The target is a nuclear transport factor 2 family protein from an unclassified Dyadobacter: MIQNSVPHYMGNLAASLPKIECVKGFIKAIWNENNHTEISNFLHDDFTDHSLPFTSLQGKAGLLIYLKELAKKVYHNTEILELSTLDELVICKIRIVTKLLGDKGNESIRPEIIDGYRDFRMSDGKIIGHWENDLRGGY

Our starting design is a minibinder of 88 residues: MSLKLTLEEVKHLSGLDENEEEWEEVEDELEEILEIVNEAGDAYFRFQFIKFLVVAPVFIDSAEEYREALEEFKDYLKEQIEEKKESE

A model of the two together, with the target as the first chain:
């Protein structure tokens, strides 16, 4: 039974859930698991990733190229610490753990931790924009 | 104590382990940026450099284009490092 304890809260939560599920799925499947087959389920056709260093790579196809190349050389995992929504924005407080992968080298280097925010603009239930903000490393 | 990238790691990340001719053409520029990144002492800037290094071989077709891209990236890094100092 849920009506009295949930109607107002569930209404607000239900309005946000598709956006939240999309962003969580994107981080988990595309970034963390490097599972590219479902990328169009998460990303709008006009998607731009403003966190990538080359404008020619900021689209959907470019992000996939970047993630494939990154995964060959770097372990990385993004944990969502907090998530909030404001209109068509989903704001994630995150922790990224990174480690250079051993290709005869620095597997013994301790992982580095980067904390900060990933912000997502939503359109038509999909991510149309991505930014990284206030990212800071240890020491 | 901060971790630092090494020039050998930069060479590996850039995909140039087996291409000494191409490496020699860009090594000085890469080492300059490496010094900037390591002096900043923040894992974020090391990660930004890693992002650049892993995609550059896919996107850039010549040493001249690579050096041009490195100059732009260097300017971007310096700006971000300065902005971070101002916000602290």
């Amino acid at each position: 039974m849920i009506q009295n304890s949930v109607p107002h809260y569930m209404g607000n939560l239900a309005a946000s859930l598709p956006k939240i599920e999309c962003v969580k799925g994107f981080i988990k499947a595309i970034w963390n698991e490097n599972n590219h087959t479902e990328i169009s389920n998460f990303l709008h056709d006009d998607f731009t990733d403003h966190s990538l260093p080359f404008t020619s790579l900021q689209g959907k196809a470019g992000l996939l190229i970047y993630l494939k190349e990154l995964a060959k050389k770097v372990y990385h995992n993004t944990e969502i610490l907090e998530l909030s929504t404001l209109d068509e924005l989903v704001i994630c407080k995150i922790r990224i753990v990174t480690k250079l992968l051993g290709d005869k080298g620095n597997e013994s280097i301790r992982p580095e931790i980067i904390d900060g925010y990933r912000d997502f603009r939503m359109s038509d239930g999909k991510i149309i924009g991505h930014w990284e903000n206030d990212l800071r490393g240890g020491y | 104590m901060s971790l630092k990238l090494t020039l050998e790691e930069v060479k590996h990340l850039s995909g140039l382990d087996e291409n000494e001719e191409e490496w020699e053409e860009v090594e000085d520029e890469l080492e300059e940026i490496l010094e900037i990144v390591n002096e900043a002492g923040d894992a974020y800037f090391r990660f930004q450099f890693i992002k650049f290094l892993v995609v550059a071989p896919v996107f850039i077709d010549s040493a001249e284009e690579y050096r041009e891209a490195l100059e732009e990236f260097k300017d971007y890094l310096k700006e971000q490092i300065e902005e971070k100092k101002e916000s602290e």

At the site, the binder's third helix lies across a largely hydrophobic surface that includes target Phe54, Leu57, Tyr66, Leu70 and Ile114, with the target's acidic Glu112 and Glu132 alongside. The first helix meets target Lys73 and Leu100, and the fourth reaches the target loop around Arg136. All the structures are computed, so every effect on binding is a prediction rather than a measurement. Each trial edits the running best, initially the starting design.

We begin with Arg46Pro and Lys51Ile in the third helix. Arg46 forms a salt bridge with target Glu112, while Lys51 pairs with target Glu132 and rests on Tyr66. The variant is predicted to bind more weakly. The binder shifts, Pro46 has no stable partner, and Ile51 meets target Leu52, Pro53 and Tyr66. Losing both salt bridges probably hurts, and proline may also disturb the helix.

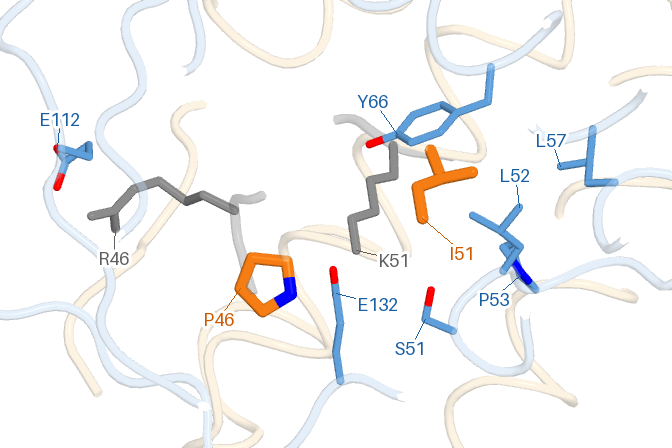
Lys51Ile and Arg46Pro, with old side chains gray, new ones orange, and target residues including Tyr66, Glu112 and Glu132 blue. In every panel, a dashed line is a polar contact in that particular model; a bond that most other predictions lack is treated as absent in the text.

Trial 2 combines Glu9Val in the first helix with Ala43Glu in the third. Glu9 touches target Leu100 and Asn106, and Ala43 touches target Glu112. Predicted binding is about the same. Val9 keeps Leu100, and in a shifted pose Glu43 meets target Arg136. Binder Arg46 gains hydrogen bonds to the target backbone, perhaps offsetting contacts lost by the first helix.

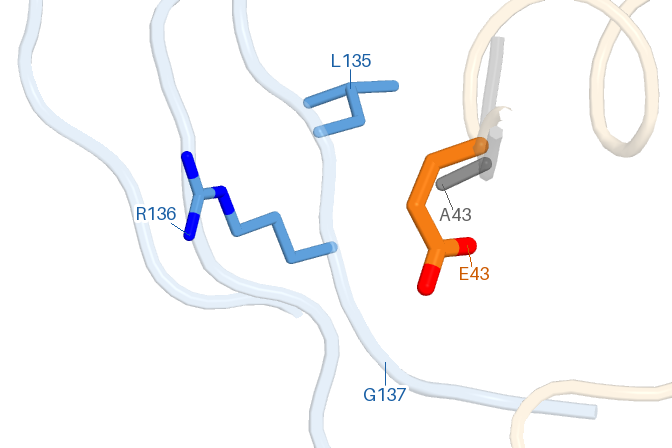
Ala43Glu near target Leu135, Arg136 and Gly137, with the old binder overlaid on the new pose.

Trial 3 pairs Glu9Val with Val54Ala. Glu9 again starts against target Leu100, while Val54, in the third helix, sits among target Tyr66, Glu69 and Leu70. This design is predicted to bind more weakly. Val9 makes no lasting contact, and Ala54 has only a backbone hydrogen bond to target Lys73. Alanine may be too small for that hydrophobic patch, though neither edit is tested alone.

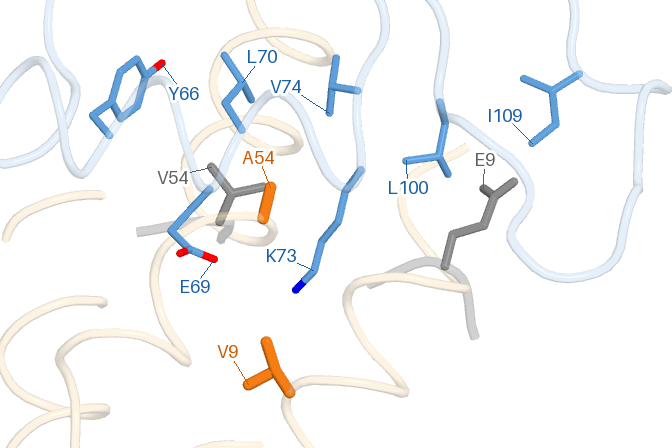
Val54Ala and Glu9Val with target Tyr66, Glu69, Leu70, Lys73 and Leu100.

Trial 4 is Glu9Gln, removing the charge beside target Leu100 and Asn106. The prediction hardly moves. Gln9 still touches Leu100 and hydrogen bonds to target Asp103, suggesting that the charge is dispensable.

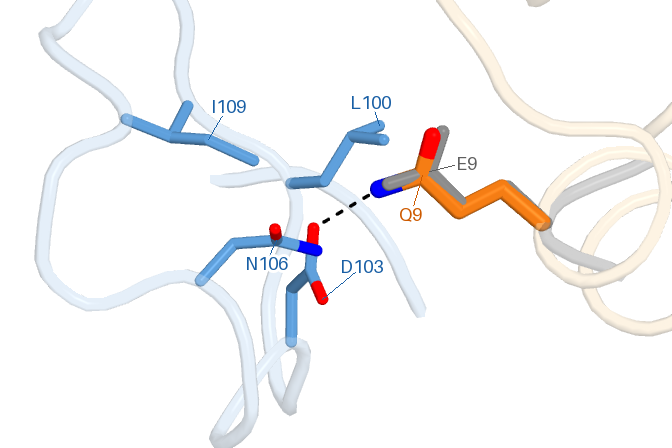
Glu9Gln with target Leu100, Asp103 and Asn106.

Trial 5 makes Leu13Glu and Ser14Leu in the first helix. Leu13 lies against target Lys73 and Leu100, its backbone hydrogen bonding to Lys73, which Ser14 only grazes. The pair is predicted to bind far more weakly. Neither new residue holds a contact, the binder moves, and its Glu9 and His12 lose contacts too. A likely cause is placing a charge where leucine covered nonpolar surface, although Ser14Leu may contribute.

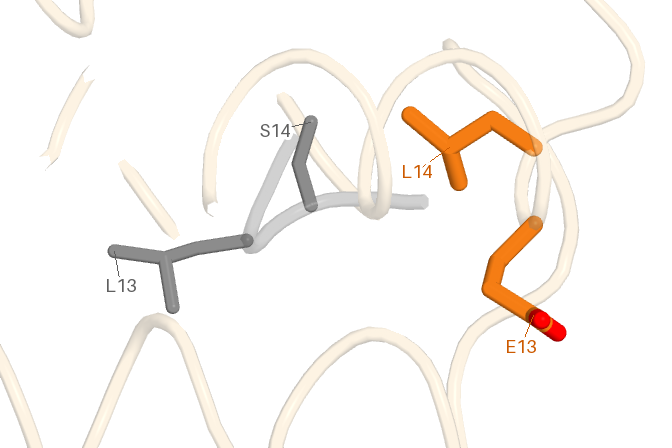
Leu13Glu and Ser14Leu, with the old binder overlaid on the new pose.

Trial 6, Gln48Met, changes a third-helix residue that just brushes target Glu132. Predicted binding is essentially unchanged. Met48 finds no consistent partner, so this position seems peripheral. The starting design remains the running best.

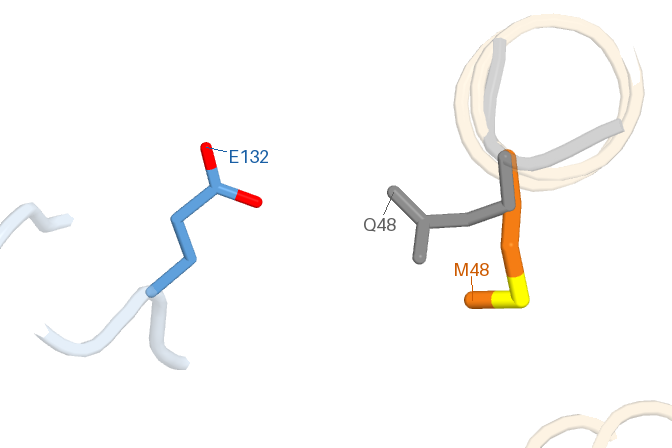
Gln48Met with target Glu132.

Trial 7 brings Met1Pro at the amino terminus and Lys84Arg in the fourth helix. Met1 scarcely reaches target Tyr139; Lys84 hydrogen bonds to the backbone of target Leu135, near the like-charged Arg136. The variant is predicted to bind more tightly, and both edits carry forward. Pro1 has no stable contact here. Arg84 keeps the hydrogen bond and lies against Arg136, which binder Asp42 now touches too. Arginines can stack their flat ends despite their charge, a possible explanation, though the two edits are not separated.

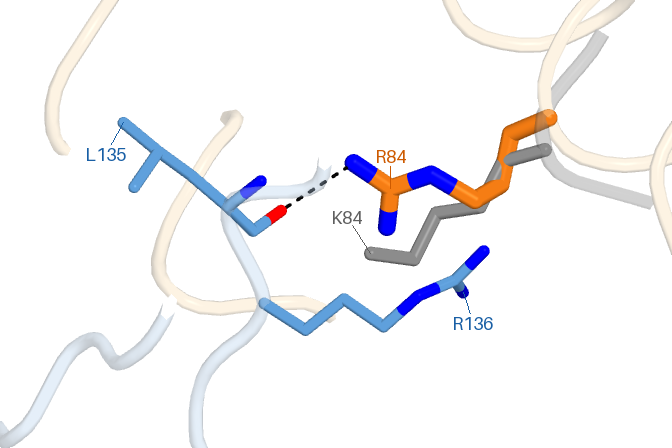
Lys84Arg with target Leu135 and Arg136.

Trial 8, Arg84Glu, reverses the charge beside target Leu135 and Arg136. It is predicted to bind far more weakly than the new running best. We might expect a salt bridge to Arg136, but Glu84 holds no contact, and binder Asp42 loses target Arg136 and Gly137. Glutamate cannot donate a hydrogen bond to a backbone carbonyl, which apparently matters more here than pairing opposite charges.

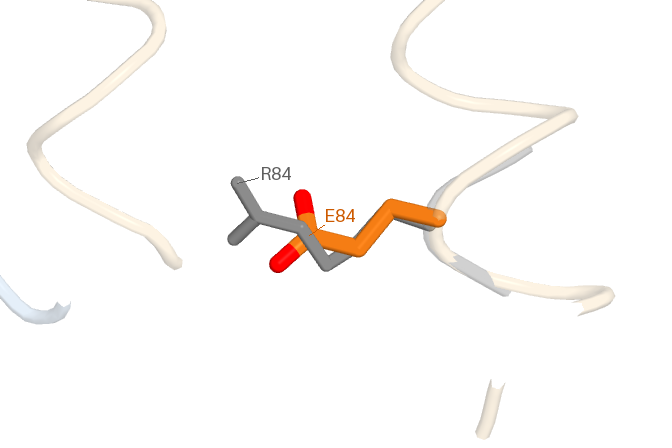
Arg84Glu, with the old binder overlaid on the new pose.

Trial 9 is Glu8Tyr, at a first-helix position in marginal contact with target Lys104. The design is predicted to bind more weakly. Tyr8 engages Lys104 no better. Lost electrostatic attraction is possible, but the contacts offer no clear explanation.

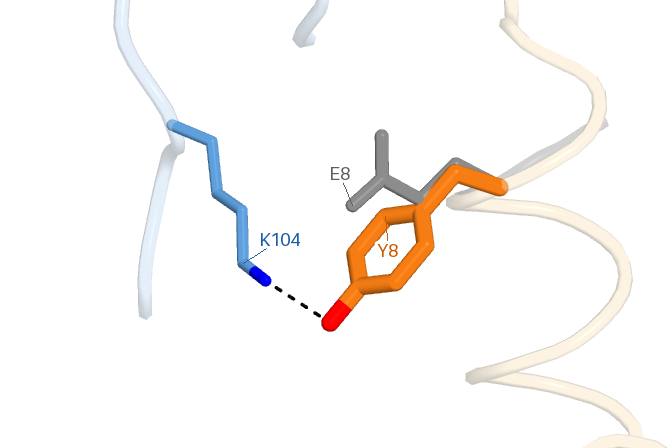
Glu8Tyr with target Lys104.

Trial 10 tries His12Gln in the same helix. In the running best, His12 only skims target Lys73. Predicted binding stays about level. Gln12 hydrogen bonds to Lys73 through its backbone, but its side chain appears to add little.

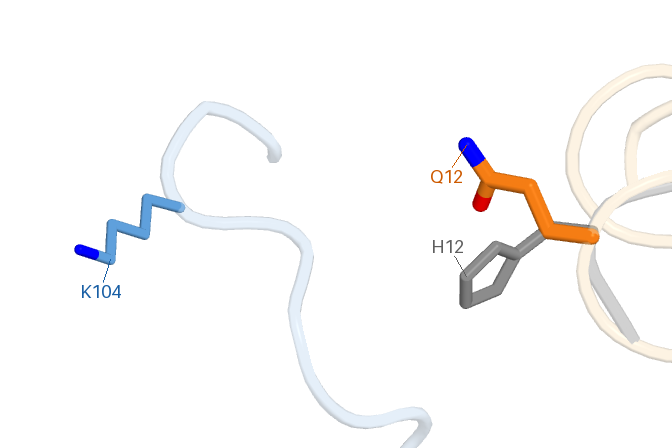
His12Gln with target Lys104.

Trial 11 replaces that same histidine beside target Lys73 with tryptophan, His12Trp. This design is predicted to bind more tightly and becomes the running best. Trp12 makes the backbone hydrogen bond to Lys73 and also spreads across target Lys73, Leu101 and Lys104. Since glutamine makes that bond without benefit, the gain probably comes from the broad ring covering leucine and the lysines' hydrocarbon stems.

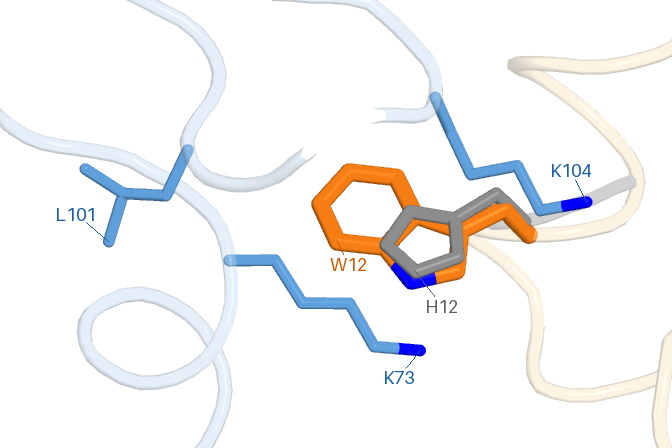
His12Trp with target Lys73, Leu101 and Lys104.

Trial 12 applies Glu9Gln to this background, where Glu9 touches target Leu100. There is little change in predicted binding. Gln9 retains Leu100 and reaches target Lys104, hydrogen bonding to its backbone. An exposed hydrogen bond may gain little because it replaces one with water.

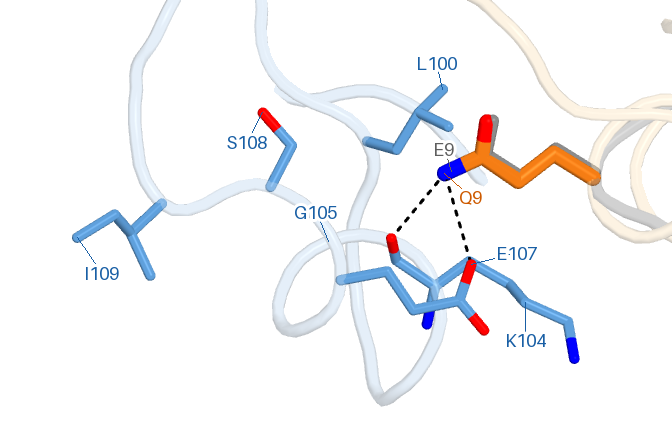
Glu9Gln with target Leu100, Lys104 and Ile109.

Trial 13 combines Leu3Asn, in the opening loop, with Arg84Lys. Leu3 contacts target Arg110, Glu112 and Tyr139, while Arg84 engages target Leu135 and Arg136. The variant is predicted to bind about as tightly. Asn3 hydrogen bonds to Arg110 and Glu112, and Lys84 preserves the bond to Leu135. Both replacements may be adequate, or their effects may cancel. Neither is kept.

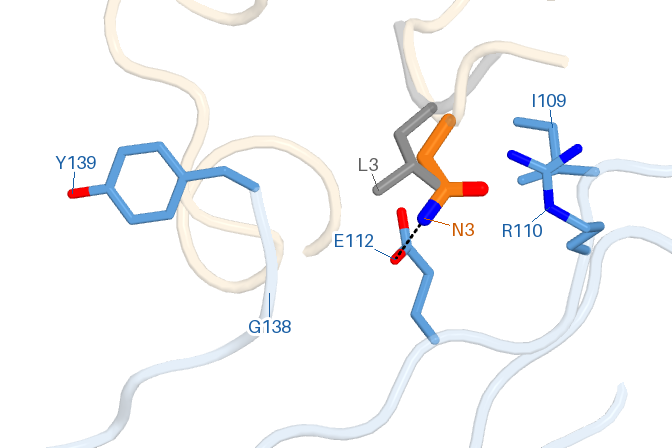
Leu3Asn with target Arg110, Glu112 and Tyr139.

Trial 14 is Ala43Ile. Ala43 now nestles against target Glu112 and Gly137, sharing a backbone hydrogen bond with target Gly138. The result is predicted to bind more weakly. Ile43 adds target Ile114 but loses that bond, and binder Asp42, Phe47 and Glu88 lose contacts as well. The branched side chain probably crowds a close fit.

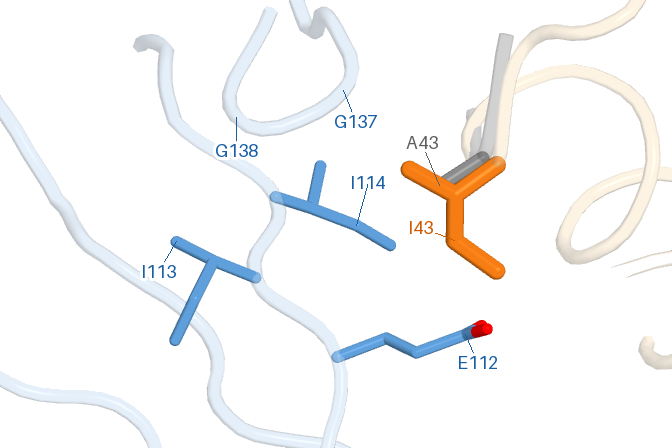
Ala43Ile with target Glu112, Ile114, Gly137 and Gly138.

Trial 15 makes Glu8Ala and Arg84Gly. In the running best, Glu8 forms a salt bridge with target Lys104, and Arg84 holds target Leu135 and Arg136. This pair is predicted to bind more weakly. Neither small residue maintains a contact, and binder Glu88 loses its salt bridge to Arg136. Either edit could be responsible, given the earlier single edits at these positions.

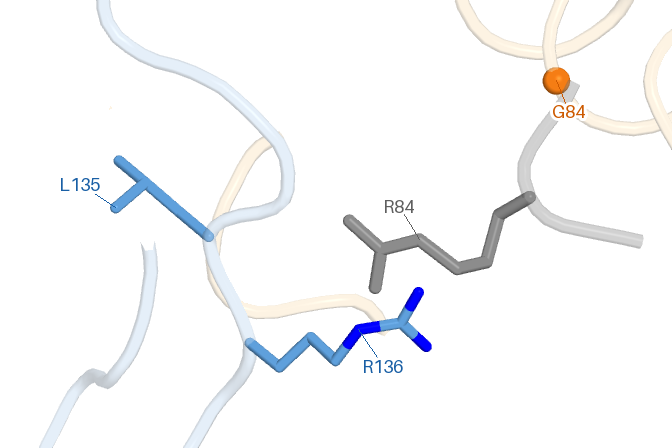
Arg84Gly with target Leu135 and Arg136.

Trial 16 joins Lys51Met with Val54Ile. Lys51 pairs with target Glu132, Val54 touches target Glu69 and Leu70, and both lean on target Tyr66. The design is predicted to bind more weakly. Met51 keeps Tyr66 without the salt bridge, while Ile54 trades Tyr66 for target Lys73. The missing bridge echoes trial 1 and is a plausible cause, but both trials include another edit.

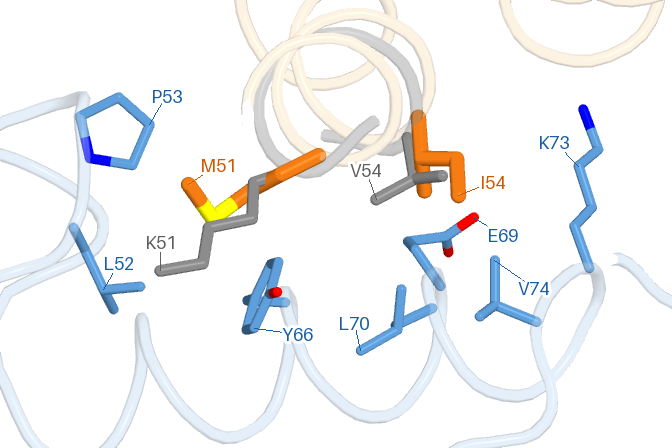
Val54Ile and Lys51Met with target Tyr66, Glu69, Leu70 and Lys73.

Trial 17, Ala56Ser, adds a hydroxyl to a third-helix residue at the fringe of target Phe54. Predicted binding is much the same. Ser56 makes no persistent contact, consistent with a minor role at the interface.

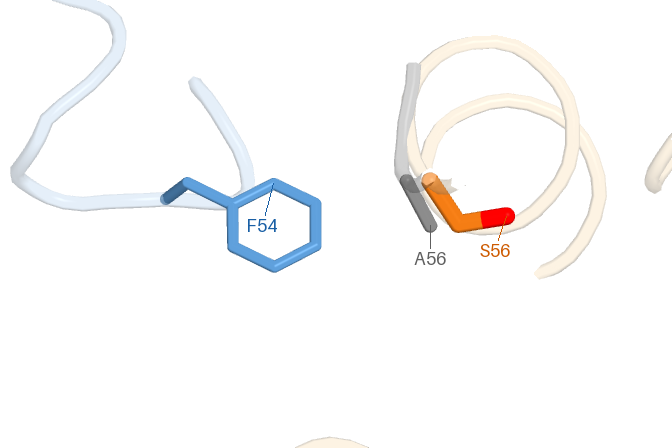
Ala56Ser with target Phe54.

Trial 18 pairs Leu3Asn with Phe59Val, at the end of the third helix. Leu3 touches target Arg110, Glu112 and Tyr139, and Phe59 lies on target Leu57 and Ile65. The variant is predicted to bind more tightly, so both edits enter the running best. Asn3 touches Glu112, and Val59 settles against target Phe54 and Leu57. Valine may fit that patch better, but Leu3Asn is never tested alone and could also contribute.

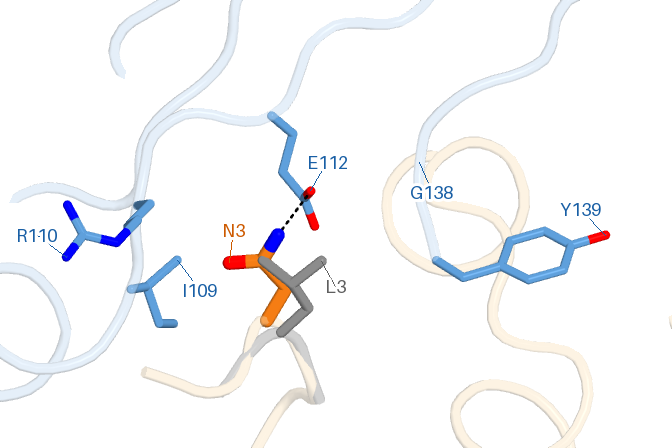
Leu3Asn with target Arg110, Glu112 and Tyr139.

Trial 19 makes Val54Leu and Val55Ser. Binder Val54 contacts target Tyr66, Glu69 and Leu70, and its neighbor Val55 contacts target Phe54, Leu57 and Tyr66. Predicted binding is roughly unchanged, and the running best stands. Leu54 keeps Tyr66 and Leu70 and reaches target Lys73; Ser55 retains only target Phe54. New contacts, including a hydrogen bond from binder Lys51 to the backbone of target Ser51, may compensate.

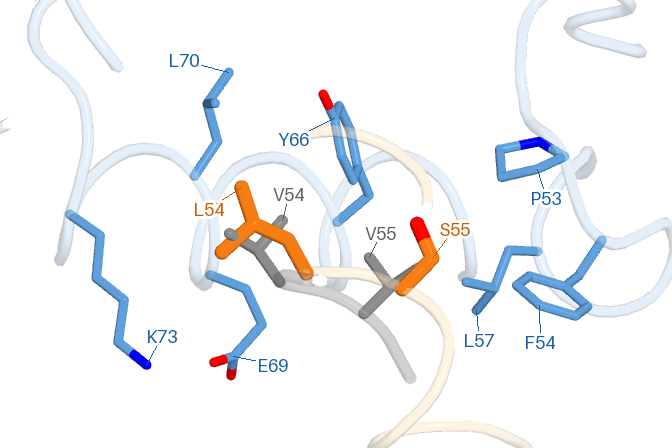
Val54Leu and Val55Ser with target Phe54, Leu57, Tyr66, Leu70 and Lys73.

The overall best is therefore the design from trial 18, carrying Met1Pro, Leu3Asn, His12Trp, Phe59Val and Lys84Arg: PSNKLTLEEVKWLSGLDENEEEWEEVEDELEEILEIVNEAGDAYFRFQFIKFLVVAPVVIDSAEEYREALEEFKDYLKEQIEERKESE

It is predicted to bind far more tightly than the starting design, and its interface is modeled with confidence.

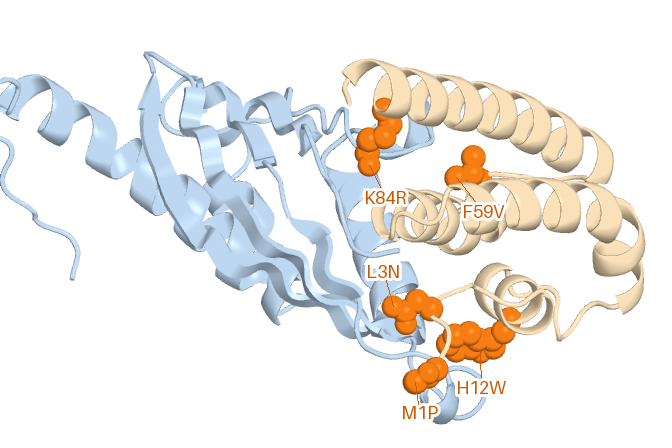
The whole final complex, with the target pale blue, the binder pale orange and the side chains that differ from the start as orange spheres.

So what does this target want from a binder? The predictions favor a third helix with hydrophobic side chains at binder positions 47, 52, 54, 58 and 59, covering the surface around target Phe54, Tyr66 and Ile114. Valine suits binder positions 54 and 59, and leucine at 54 is tolerated together with serine at 55. Alongside them, the favored designs keep positive charges at 46 and 51, facing target Glu112 and Glu132, and a small alanine at 43.

On the flanks, the predictions favor tryptophan at binder position 12 and leucine at 13 against target Lys73 and nearby leucines, with glutamate at 8 near target Lys104. Binder position 84 calls for a long hydrogen bond donor, arginine or lysine, that reaches the backbone of target Leu135. Binder positions 9, 48 and 56 look more forgiving.

The clearest things to avoid in the binder are glutamate at 84, isoleucine at 43 and tyrosine at 8. Paired edits also argue, less directly, against proline at 46, an uncharged residue at 51, alanine at 54, glycine at 84 and an acid at 13.